# Binding the Face of VapC: A Walk Along Two Helices

Our target is the ribonuclease VapC from Actinomycetota.

Target sequence: MIVIDTSAMVEFLVGDDERAERVRGAAESEGSLATPHGIDLECASSLRGLVRGGKLAQGKADYALEVLQQLAITRYEHTWYLARIWELRANMWPYDAAYVALAEALAVPLLTVDCKFERTPGAHCEIVTVKAASPQPGK

Starting binder: MSRAERNRERVKRKIEELRRRGKLSPLIERWLDSLLEEGPSMSEEQFDRELQRLGAMIFFGVR

Predicted starting complex, target first:
């Protein structure tokens, strides 16, 4: 089981590069996905931004939201780890802290593509950051 | 066999496989129909990633 954040979920759903492939592979290797309920609104917001920015076709965004609704994800309400979210407020936004606090409470890793989590002090969970791969020059 | 022909044949085989397994839902079928149309113009690497995406969606219970 692994907690997945919005950045990794968007890559999972609509990413078309090597990083997205690695995000999906990392998710599969953990067997099951957990997340706060807030991921649904954050994904909708992110997909909306990609469409408005000309980076994603509307039909692909529509499809991604249908997939998100069907994914076998365990969604958790916020209230039972809300105190921990508040403890983290000095170092991360509550929206980000929700993913860390849930991962800590479940004693599982956090899957993300955003480097901010590994740079932010105070997290007590393993952070799996999937980074963009650069081709090796000269080969 | 051309890349376009290989990609088209792989989608057809995947449709048959998923139908046999009871995994060919309307949502998955729409994905595969899109892949039949776009797959011939994709590189093999991009096409392989699309199939990997499908596999991940099915792994996590998309039906």
């Amino acid at each position: 089981m692994i907690v997945i954040d919005t950045s990794a979920m968007v890559e999972f759903l609509v990413g078309d590069d090597e990083r997205a492939e690695r995000v999906r592979g990392a998710a599969e290797s953990e067997g099951s996905l957990a997340t706060p309920h807030g991921i649904d609104l954050e994904c909708a917001s992110s997909l909306r931004g990609l469409v408005r920015g000309g980076k994603l076709a509307q039909g692909k965004a529509d499809y991604a939201l249908e997939v998100l609704q069907q994914l076998a994800i365990t969604r958790y309400e916020h209230t039972w780890y809300l105190a921990r979210i508040w403890e983290l407020r000095a170092n991360m936004w509550p929206y980000d802290a929700a993913y860390v606090a849930l991962a800590e409470a479940l004693a599982v890793p956090l899957l993300t593509v955003d480097c901010k989590f590994e740079r932010t002090p105070g997290a007590h969970c393993e952070i799996v950051t999937v980074k963009a791969a650069s081709p090796q020059p000269g080969k | 066999m051309s890349r376009a022909e290989r990609n088209r044949e792989r989608v057809k085989r995947k449709i048959e496989e998923l139908r046999r397994r009871g995994k060919l839902s309307p949502l998955i079928e729409r994905w595969l129909d899109s892949l039949l149309e776009e797959g011939p113009s994709m590189s093999e690497e991009q096409f392989d990633r699309e199939l990997q995406r499908l596999g991940a969606m099915i792994f996590f219970g998309v039906r």

Everything here, structures and outcomes alike, is computed by a structure prediction model, and no experiment has tested it.

## Around Gln52 and the Tyr63 patch

The starting design is our first incumbent, and the first mutant carries two swaps on binder helix 3: tyrosine in place of Gln52 and glutamine in place of Arg53. Gln52 touches the target's Glu21 and Arg24 and hydrogen-bonds to both. Arg53 hydrogen-bonds to the backbone of target Leu13 and Gly15, though it also sits near Arg24, a like charge. What would you guess?

Tyrosine at 52 with glutamine at 53: predicted binding deteriorates sharply versus the incumbent. The model finds no placement it trusts, so there are no new contacts to read. Losing Arg53's positive charge may matter, but the pair can't be separated. The starting design stays.

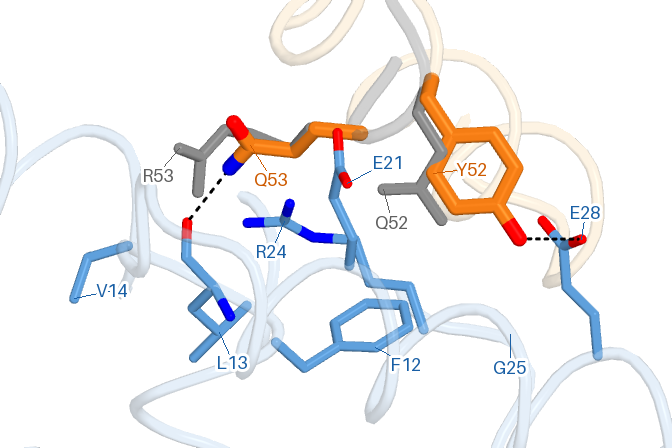
Close-up of glutamine in place of Arg53 and tyrosine in place of Gln52, old side chains gray, new ones orange, and target residues including Leu13, Glu21 and Arg24 blue. The close-ups each come from a single predicted structure, whose polar contacts are dashed; the discussion ignores those that don't recur across predictions.

Now helix 2, and a single swap: phenylalanine in place of Leu27. The leucine lies against target residues Tyr63, Glu66, Val67 and Gln70, and its backbone hydrogen-bonds to Tyr63.

Honestly, the Leu27 to phenylalanine mutant looks like an improvement, by prediction. Phe27 keeps Tyr63, Glu66 and Val67 but loses Gln70 and the backbone bond. The likely gain is an aromatic ring beside Tyr63's own ring. Phe27 is carried forward.

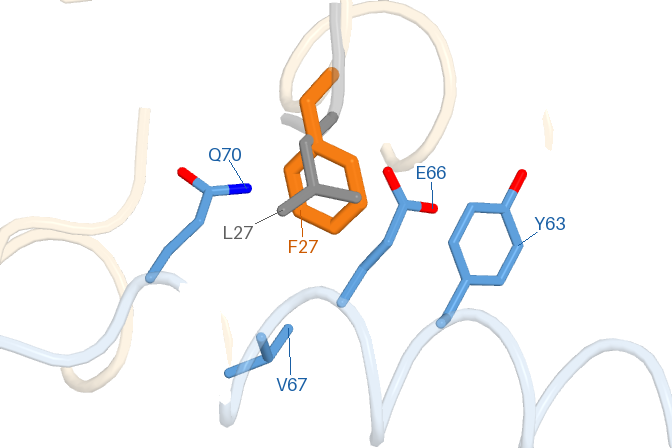
Close-up of phenylalanine in place of Leu27, with target residues Tyr63, Glu66, Val67 and Gln70.

Back on helix 3, the next mutant has lysine in place of Glu50 and asparagine in place of Gln52. Glu50 has no steady contact with the target; Gln52 still has its bonds to Glu21 and Arg24.

Lysine at 50 with asparagine at 52 is a predicted loss for binding. Lys50 does form a salt bridge with target Asp16, and Arg53 forms another. But Asn52 keeps only a bond to Glu21, and binder Trp31 comes away from Tyr63. Perhaps the new charge pairs don't repay those losses. The incumbent holds.

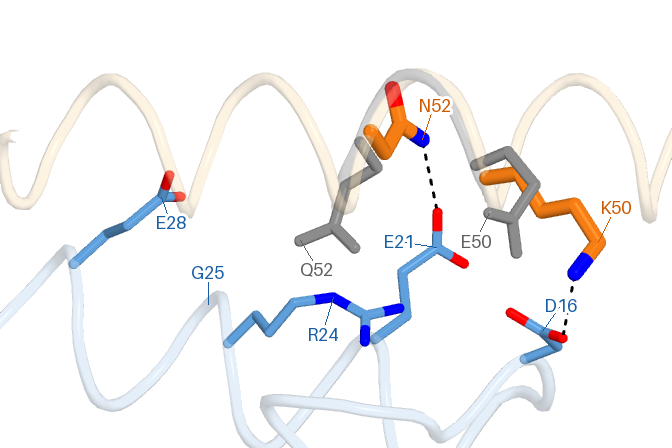
Close-up of asparagine in place of Gln52 and lysine in place of Glu50, with target residues including Asp16, Glu21 and Arg24.

## Charged helix 2 and the Phe60 site

Here the swaps are isoleucine in place of Glu38, on helix 2, and asparagine in place of Gly61, in the loop after helix 3. Glu38 makes a salt bridge with target Lys60. Gly61 only grazes Gln70.

Isoleucine at 38 with asparagine at 61: binding is predicted to deteriorate badly versus the incumbent. No reliable pose comes back. Isoleucine carries no charge to pair with Lys60, which may be part of it, but Asn61 shares the blame until someone tests them apart. Neither is kept.

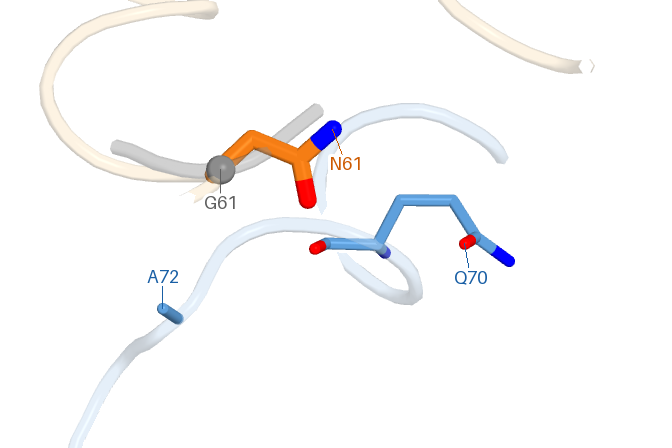
Close-up of asparagine in place of Gly61, with target residues Gln70 and Ala72.

Next, glutamate in place of Arg30 and alanine in place of Phe60. Arg30 pairs with target Glu66. Phe60, near the end of helix 3, reaches Phe12, Ala27, Glu28, Ser32 and Leu33, and its backbone bonds to the backbone of Ala72.

Honestly, the glutamate-30, alanine-60 mutant looks like a large step backward, as modelled. Again the model commits to no pose. Glutamate would face Glu66 with the same charge, and alanine is far smaller than phenylalanine, so either swap could plausibly hurt. The incumbent is unchanged.

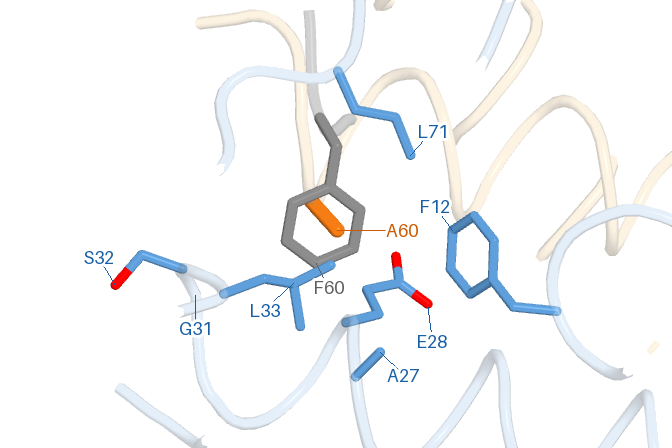
Close-up of alanine in place of Phe60, with target residues including Phe12, Ala27, Ser32 and Leu33.

Two quieter positions follow: glutamate in place of Ser34 and alanine in place of Leu54. Ser34 makes only marginal contact with target Tyr63, and Leu54 has no steady target contact at all.

Glutamate at 34 with alanine at 54 is a heavy predicted loss for binding. The placement is too uncertain to interpret, and the old contacts don't explain the size of the drop. One guess is that Leu54 supports the binder's own fold. We keep the incumbent.

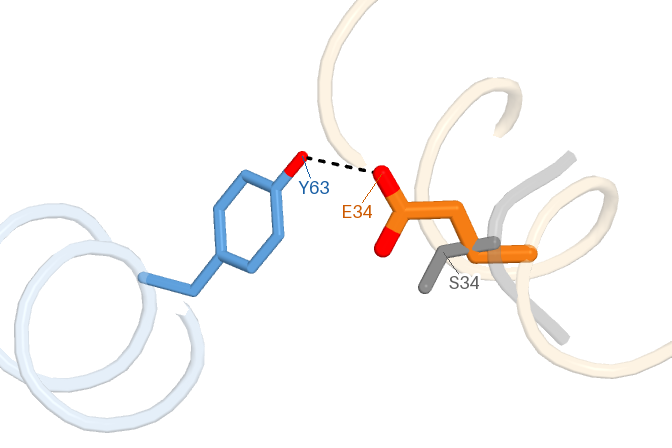
Close-up of glutamate in place of Ser34, with target residue Tyr63.

## Position 49 and the acidic stretch

Now phenylalanine goes in twice, in place of Trp31 and in place of Arg49. Trp31 touches target Tyr63. Arg49 sits among acidic target residues: it touches Asp17 and Glu18, hydrogen-bonds to the backbone of Asp17 and forms a salt bridge with Glu21.

Phenylalanine at both 31 and 49: predicted binding improves over the incumbent. Phe31 still meets Tyr63. Phe49 gives up the salt bridge but touches Asp16, Asp17, Glu18 and Glu21. Phe27 regains Gln70 and its backbone bond to Tyr63, and Met57 now reaches Tyr63 too. Broader contact may outweigh the lost charge pair, though the credit belongs to both swaps together. Both go forward.

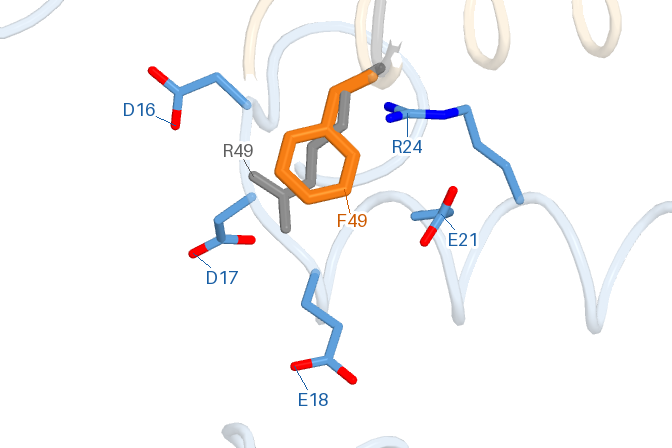
Close-up of phenylalanine in place of Arg49, with target residues Asp16, Asp17, Glu18, Glu21 and Arg24.

The next mutant puts arginine in place of Phe49 and isoleucine in place of Phe60. You know both old residues: Phe49 spans the acidic stretch, and Phe60 touches five target residues.

Honestly, the arginine-49, isoleucine-60 mutant looks like a big step backward in the predictions. Arg49 recovers the Glu21 salt bridge but touches only Asp17. Ile60 meets Phe12, Ala27, Leu33 and Leu71, while Arg30 and Met57 both lose Tyr63. Less aromatic surface is a fair suspect, with the blame shared. The incumbent survives.

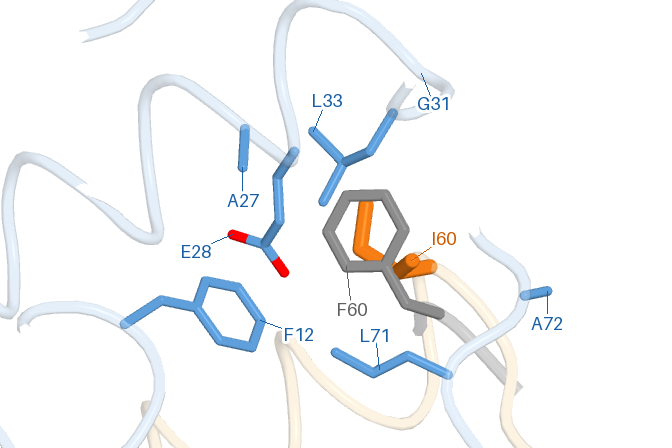
Close-up of isoleucine in place of Phe60, with target residues including Phe12, Ala27, Leu33 and Leu71.

One swap alone now: methionine in place of Arg53. In the incumbent, Arg53 hydrogen-bonds to the backbone of target Leu13 and lies against Arg24, close to its like charge.

Methionine in place of Arg53 is a large predicted loss for binding. Met53 touches Phe12 and Leu13, and Gln52 adds a bond to Glu21, yet Phe27 and Arg30 lose their contacts with Tyr63. This time the loss belongs to one swap. The missing positive charge, in a neighborhood with several acidic target residues, is a likely reason. Arg53 stays.

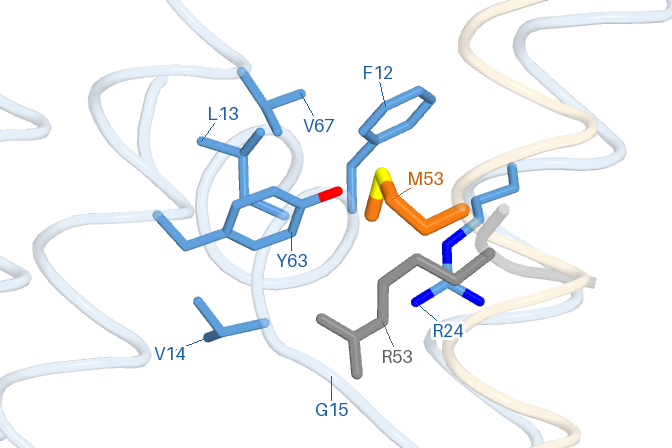
Close-up of methionine in place of Arg53, with target residues including Phe12, Leu13, Arg24 and Tyr63.

## Both ends of the contact surface

Here we have aspartate in place of Glu38 and tryptophan in place of Phe60. Glu38 holds its salt bridge to target Lys60; Phe60 keeps its broad contact and its backbone bond with Ala72.

Aspartate at 38 with tryptophan at 60: binding is predicted to deteriorate severely versus the incumbent. Asp38 has no steady contact, perhaps because its side chain is shorter. Trp60 keeps the Ala72 bond and touches Gly31 and Leu71, but loses Glu28, and its neighbors Phe59 and Val62 each drop a contact. We can't split the damage. Both swaps are set aside.

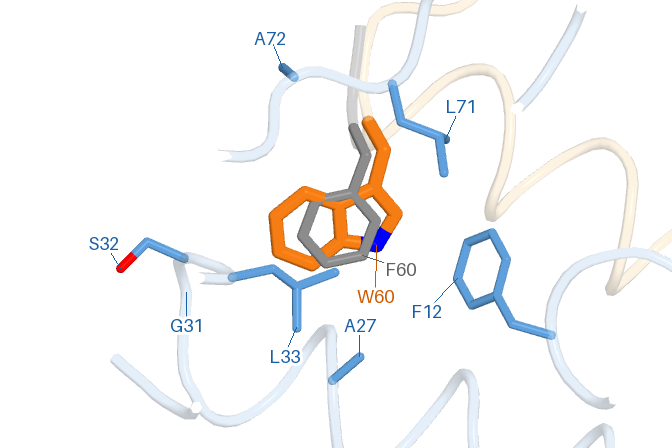
Close-up of tryptophan in place of Phe60, with target residues including Phe12, Ala27, Leu33 and Leu71.

Next, tyrosine in place of Phe49 and arginine in place of Phe59. Phe49 covers Asp16, Asp17, Glu18 and Glu21, while Phe59 touches target Glu28 and Gly31.

Honestly, the tyrosine-49, arginine-59 mutant looks like a major step backward, as computed. Tyr49 touches the same four residues as before. Arg59 keeps Glu28 but loses Gly31, and Arg53 drifts close to the like charge of Lys60. These contacts explain little of so large a drop. The incumbent remains.

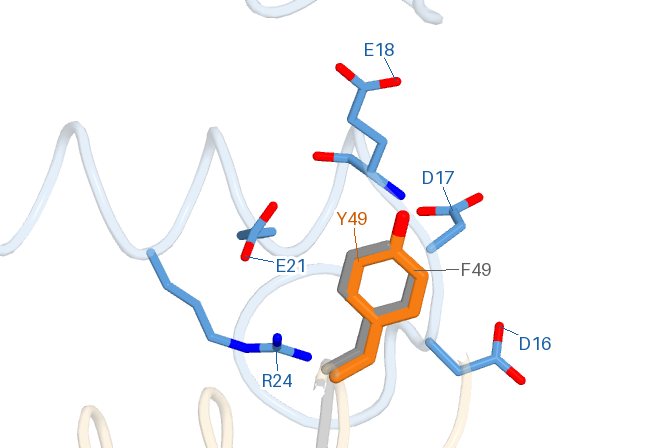
Close-up of tyrosine in place of Phe49, with target residues Asp16, Asp17, Glu18, Glu21 and Arg24.

Now valine in place of Phe31 and asparagine in place of Phe49. Phe31 rests against Tyr63, and Phe49 is at its usual place on the acidic stretch.

Valine at 31 with asparagine at 49 is a predicted loss for binding. Val31 still touches Tyr63. Asn49 hydrogen-bonds to Glu21 and the backbone of Asp17, but no longer touches Glu18. Phe27 loses Gln70 and its backbone bond. Two rings give way to smaller side chains, which may be the trouble. Nothing changes in the incumbent.

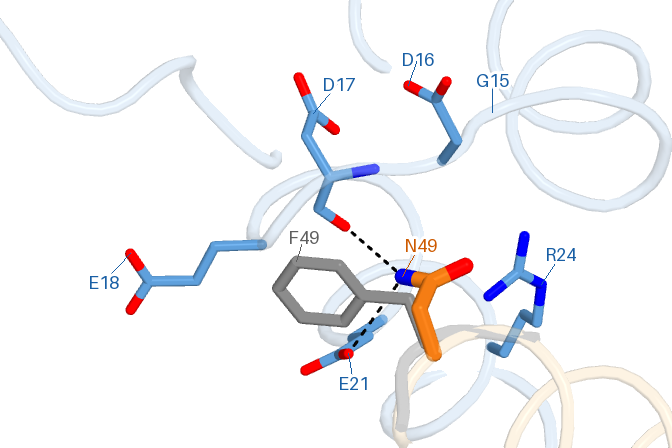
Close-up of asparagine in place of Phe49, with target residues including Asp16, Asp17, Glu18 and Glu21.

## The Arg24 neighborhood

Asparagine in place of Gln52 returns, this time alone. Gln52 touches Glu21 and Arg24, and hydrogen-bonds to Arg24 and the backbone of Glu21.

Asparagine in place of Gln52: predicted binding holds steady versus the incumbent. Asn52 still touches Glu21 and bonds to Arg24, but loses the bond to Glu21's backbone. Both side chains are polar and uncharged, which may be why so little changes. Gln52 stays.

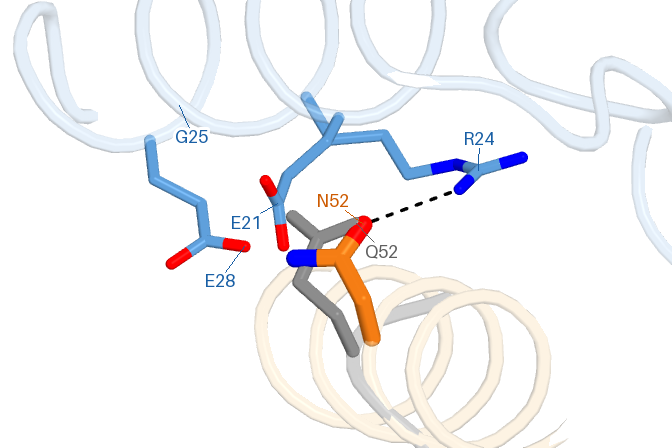
Close-up of asparagine in place of Gln52, with target residues Glu21, Arg24, Gly25 and Glu28.

Next, leucine in place of Phe47 and lysine in place of Arg53. Phe47 has no steady target contact; Arg53 has its bond to the Leu13 backbone and its place beside Arg24.

Honestly, the leucine-47, lysine-53 mutant looks like an improvement, again by prediction. Leu47 still has no steady contact. Lys53 loses the Leu13 bond but stays against Arg24. The positive charge is preserved, which is probably why the swap is tolerated, yet the contacts don't show where the gain comes from. Both swaps join the incumbent.

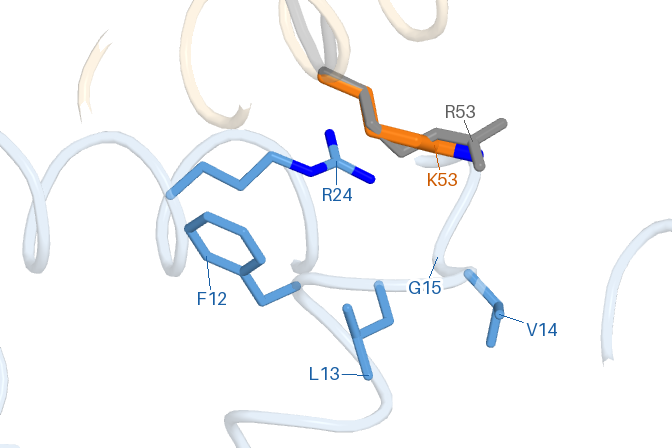
Close-up of lysine in place of Arg53, with target residues Phe12, Leu13, Val14, Gly15 and Arg24.

The next mutant has serine in place of Gln52 and lysine in place of Arg63, at the binder's tail. Gln52 bridges Glu21 and Arg24; Arg63 uses its backbone to bond to target Gln70.

Serine at 52 with lysine at 63 is a predicted loss for binding. Lys63 keeps the backbone bond. Ser52 touches and bonds to Glu21 but has nothing left with Arg24, plausibly because it is smaller. The pair is dropped.

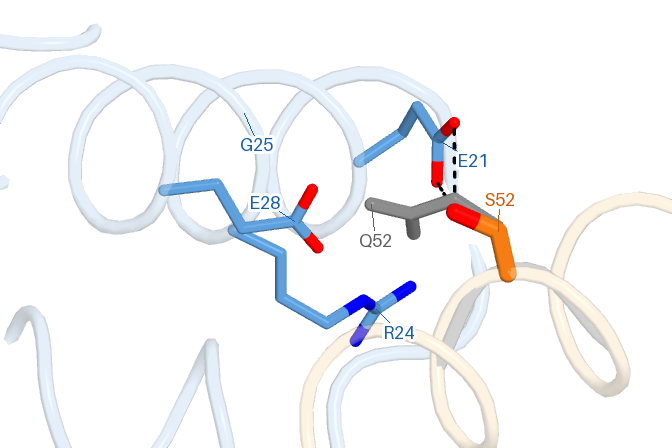
Close-up of serine in place of Gln52, with target residues Glu21, Arg24, Gly25 and Glu28.

Now glutamate in place of Lys53 and tyrosine in place of Phe60. Lys53 lies against Arg24, and Phe60 still has its five target neighbors.

Glutamate at 53 with tyrosine at 60: predicted binding deteriorates drastically versus the incumbent. The model offers no dependable pose. Glutamate reverses the charge near acidic target residues, a possible reason, but tyrosine's part is unknown. The incumbent stands.

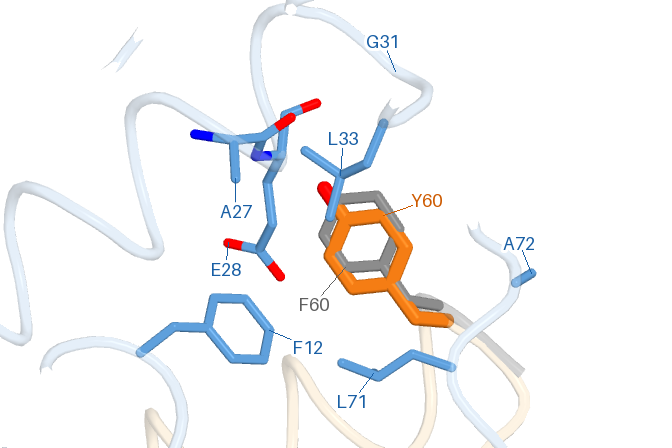
Close-up of tyrosine in place of Phe60, with the mutant laid onto the earlier design's pose and target residues including Phe12, Ala27, Leu33 and Leu71.

Asparagine in place of Gln52 comes round once more, now with Leu47 and Lys53 in the background. Gln52's contacts are the same as before.

Honestly, the asparagine-52 mutant looks like a wash, in prediction. Asn52 again keeps Glu21 and its bond to Arg24, and again loses the bond to Glu21's backbone. The similar polarity remains the simplest explanation. Gln52 is retained.

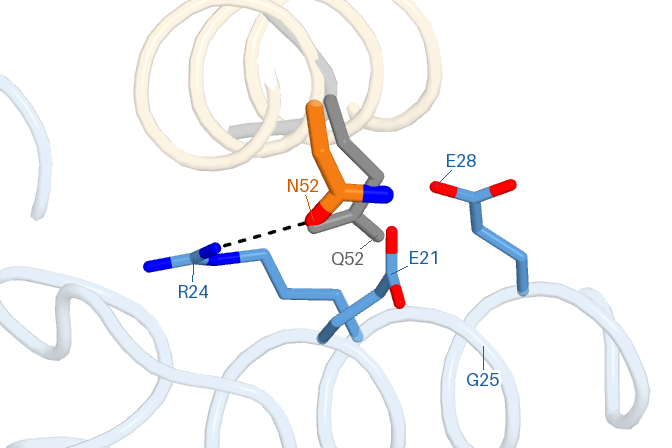
Close-up of asparagine in place of Gln52, on the updated incumbent, with target residues Glu21, Arg24, Gly25 and Glu28.

Next, aspartate in place of Gln52 and isoleucine in place of Phe60. Gln52 is uncharged and bonds to both Glu21 and Arg24; Phe60 is the broad aromatic contact.

Aspartate at 52 with isoleucine at 60 is a very large predicted loss for binding. Asp52 gains a salt bridge with Arg24 but sits near the like charges of Glu21 and Glu28, a likely cost. Ile60 keeps only Phe12, Leu33 and Leu71. Again, the blame is joint. The incumbent is untouched.

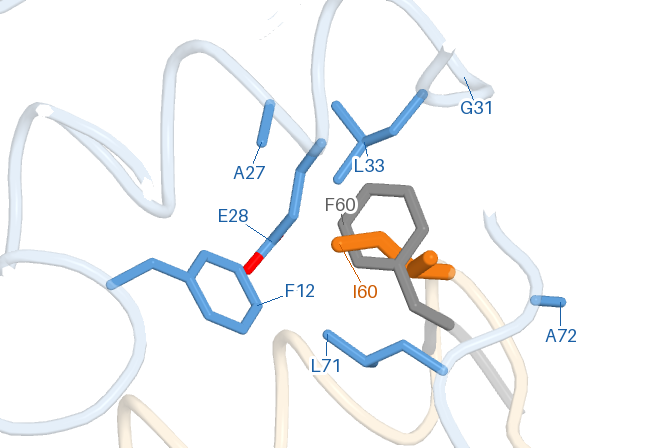
Close-up of isoleucine in place of Phe60, with target residues including Phe12, Leu33, Leu71 and Ala72.

This mutant puts leucine in place of Phe27 and serine in place of Gln52. Phe27 touches Tyr63, Glu66, Val67 and Gln70, with a backbone bond to Tyr63. Gln52 holds Glu21 and Arg24.

Leucine at 27 with serine at 52: binding is predicted to deteriorate greatly versus the incumbent. Leu27 keeps every listed contact, while Ser52 keeps only a bond to Glu21. Losing the ring beside Tyr63 may contribute, but the contacts alone don't account for the size of the drop. The incumbent is not replaced.

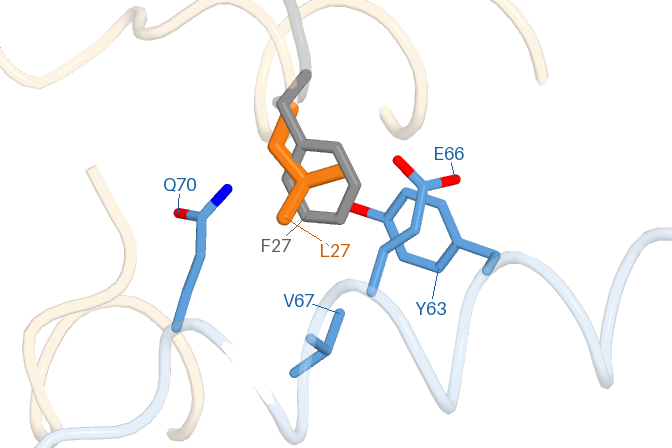
Close-up of leucine in place of Phe27, with target residues Tyr63, Glu66, Val67 and Gln70.

## The whole surface

So the best design overall is the one with Phe27, Phe31, Leu47, Phe49 and Lys53, predicted to bind far better than the start.

Final binder: MSRAERNRERVKRKIEELRRRGKLSPFIERFLDSLLEEGPSMSEEQLDFELQKLGAMIFFGVR

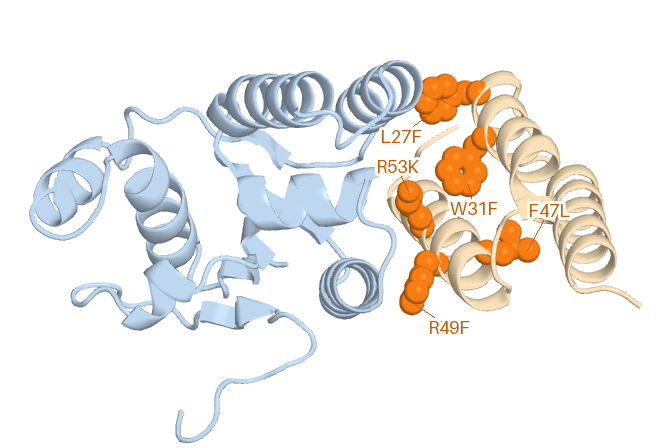
The whole final complex, target pale blue and binder pale orange, with the side chains that differ from the start as orange spheres.

What does this target want, as far as the predictions go? Near Tyr63, they favor aromatic side chains. Phenylalanine at 27 is the clearest case, since it gains on its own; phenylalanine at 31 gains only alongside Phe49. On the acidic stretch, they favor Phe49's broad contact over arginine, asparagine or tyrosine, though every test there had a partner.

At 53, keep a positive charge: methionine alone is costly, and lysine is accepted, with Leu47 beside it. At 52, choose an uncharged polar side chain long enough to reach Arg24. Glutamine and asparagine look interchangeable, while serine, aspartate and tyrosine appear only in losing pairs.

At 60, keep phenylalanine. Alanine, isoleucine, tryptophan and tyrosine all sit in mutants that fall far behind, but none was tried alone. With the same caution, keep Glu38 facing Lys60, Arg30 facing Glu66, and Phe59 against Glu28 and Gly31.

And be wary of trading broad contact for one new salt bridge. Lys50, Arg49 and Asp52 each make one, and each belongs to a mutant predicted to bind worse.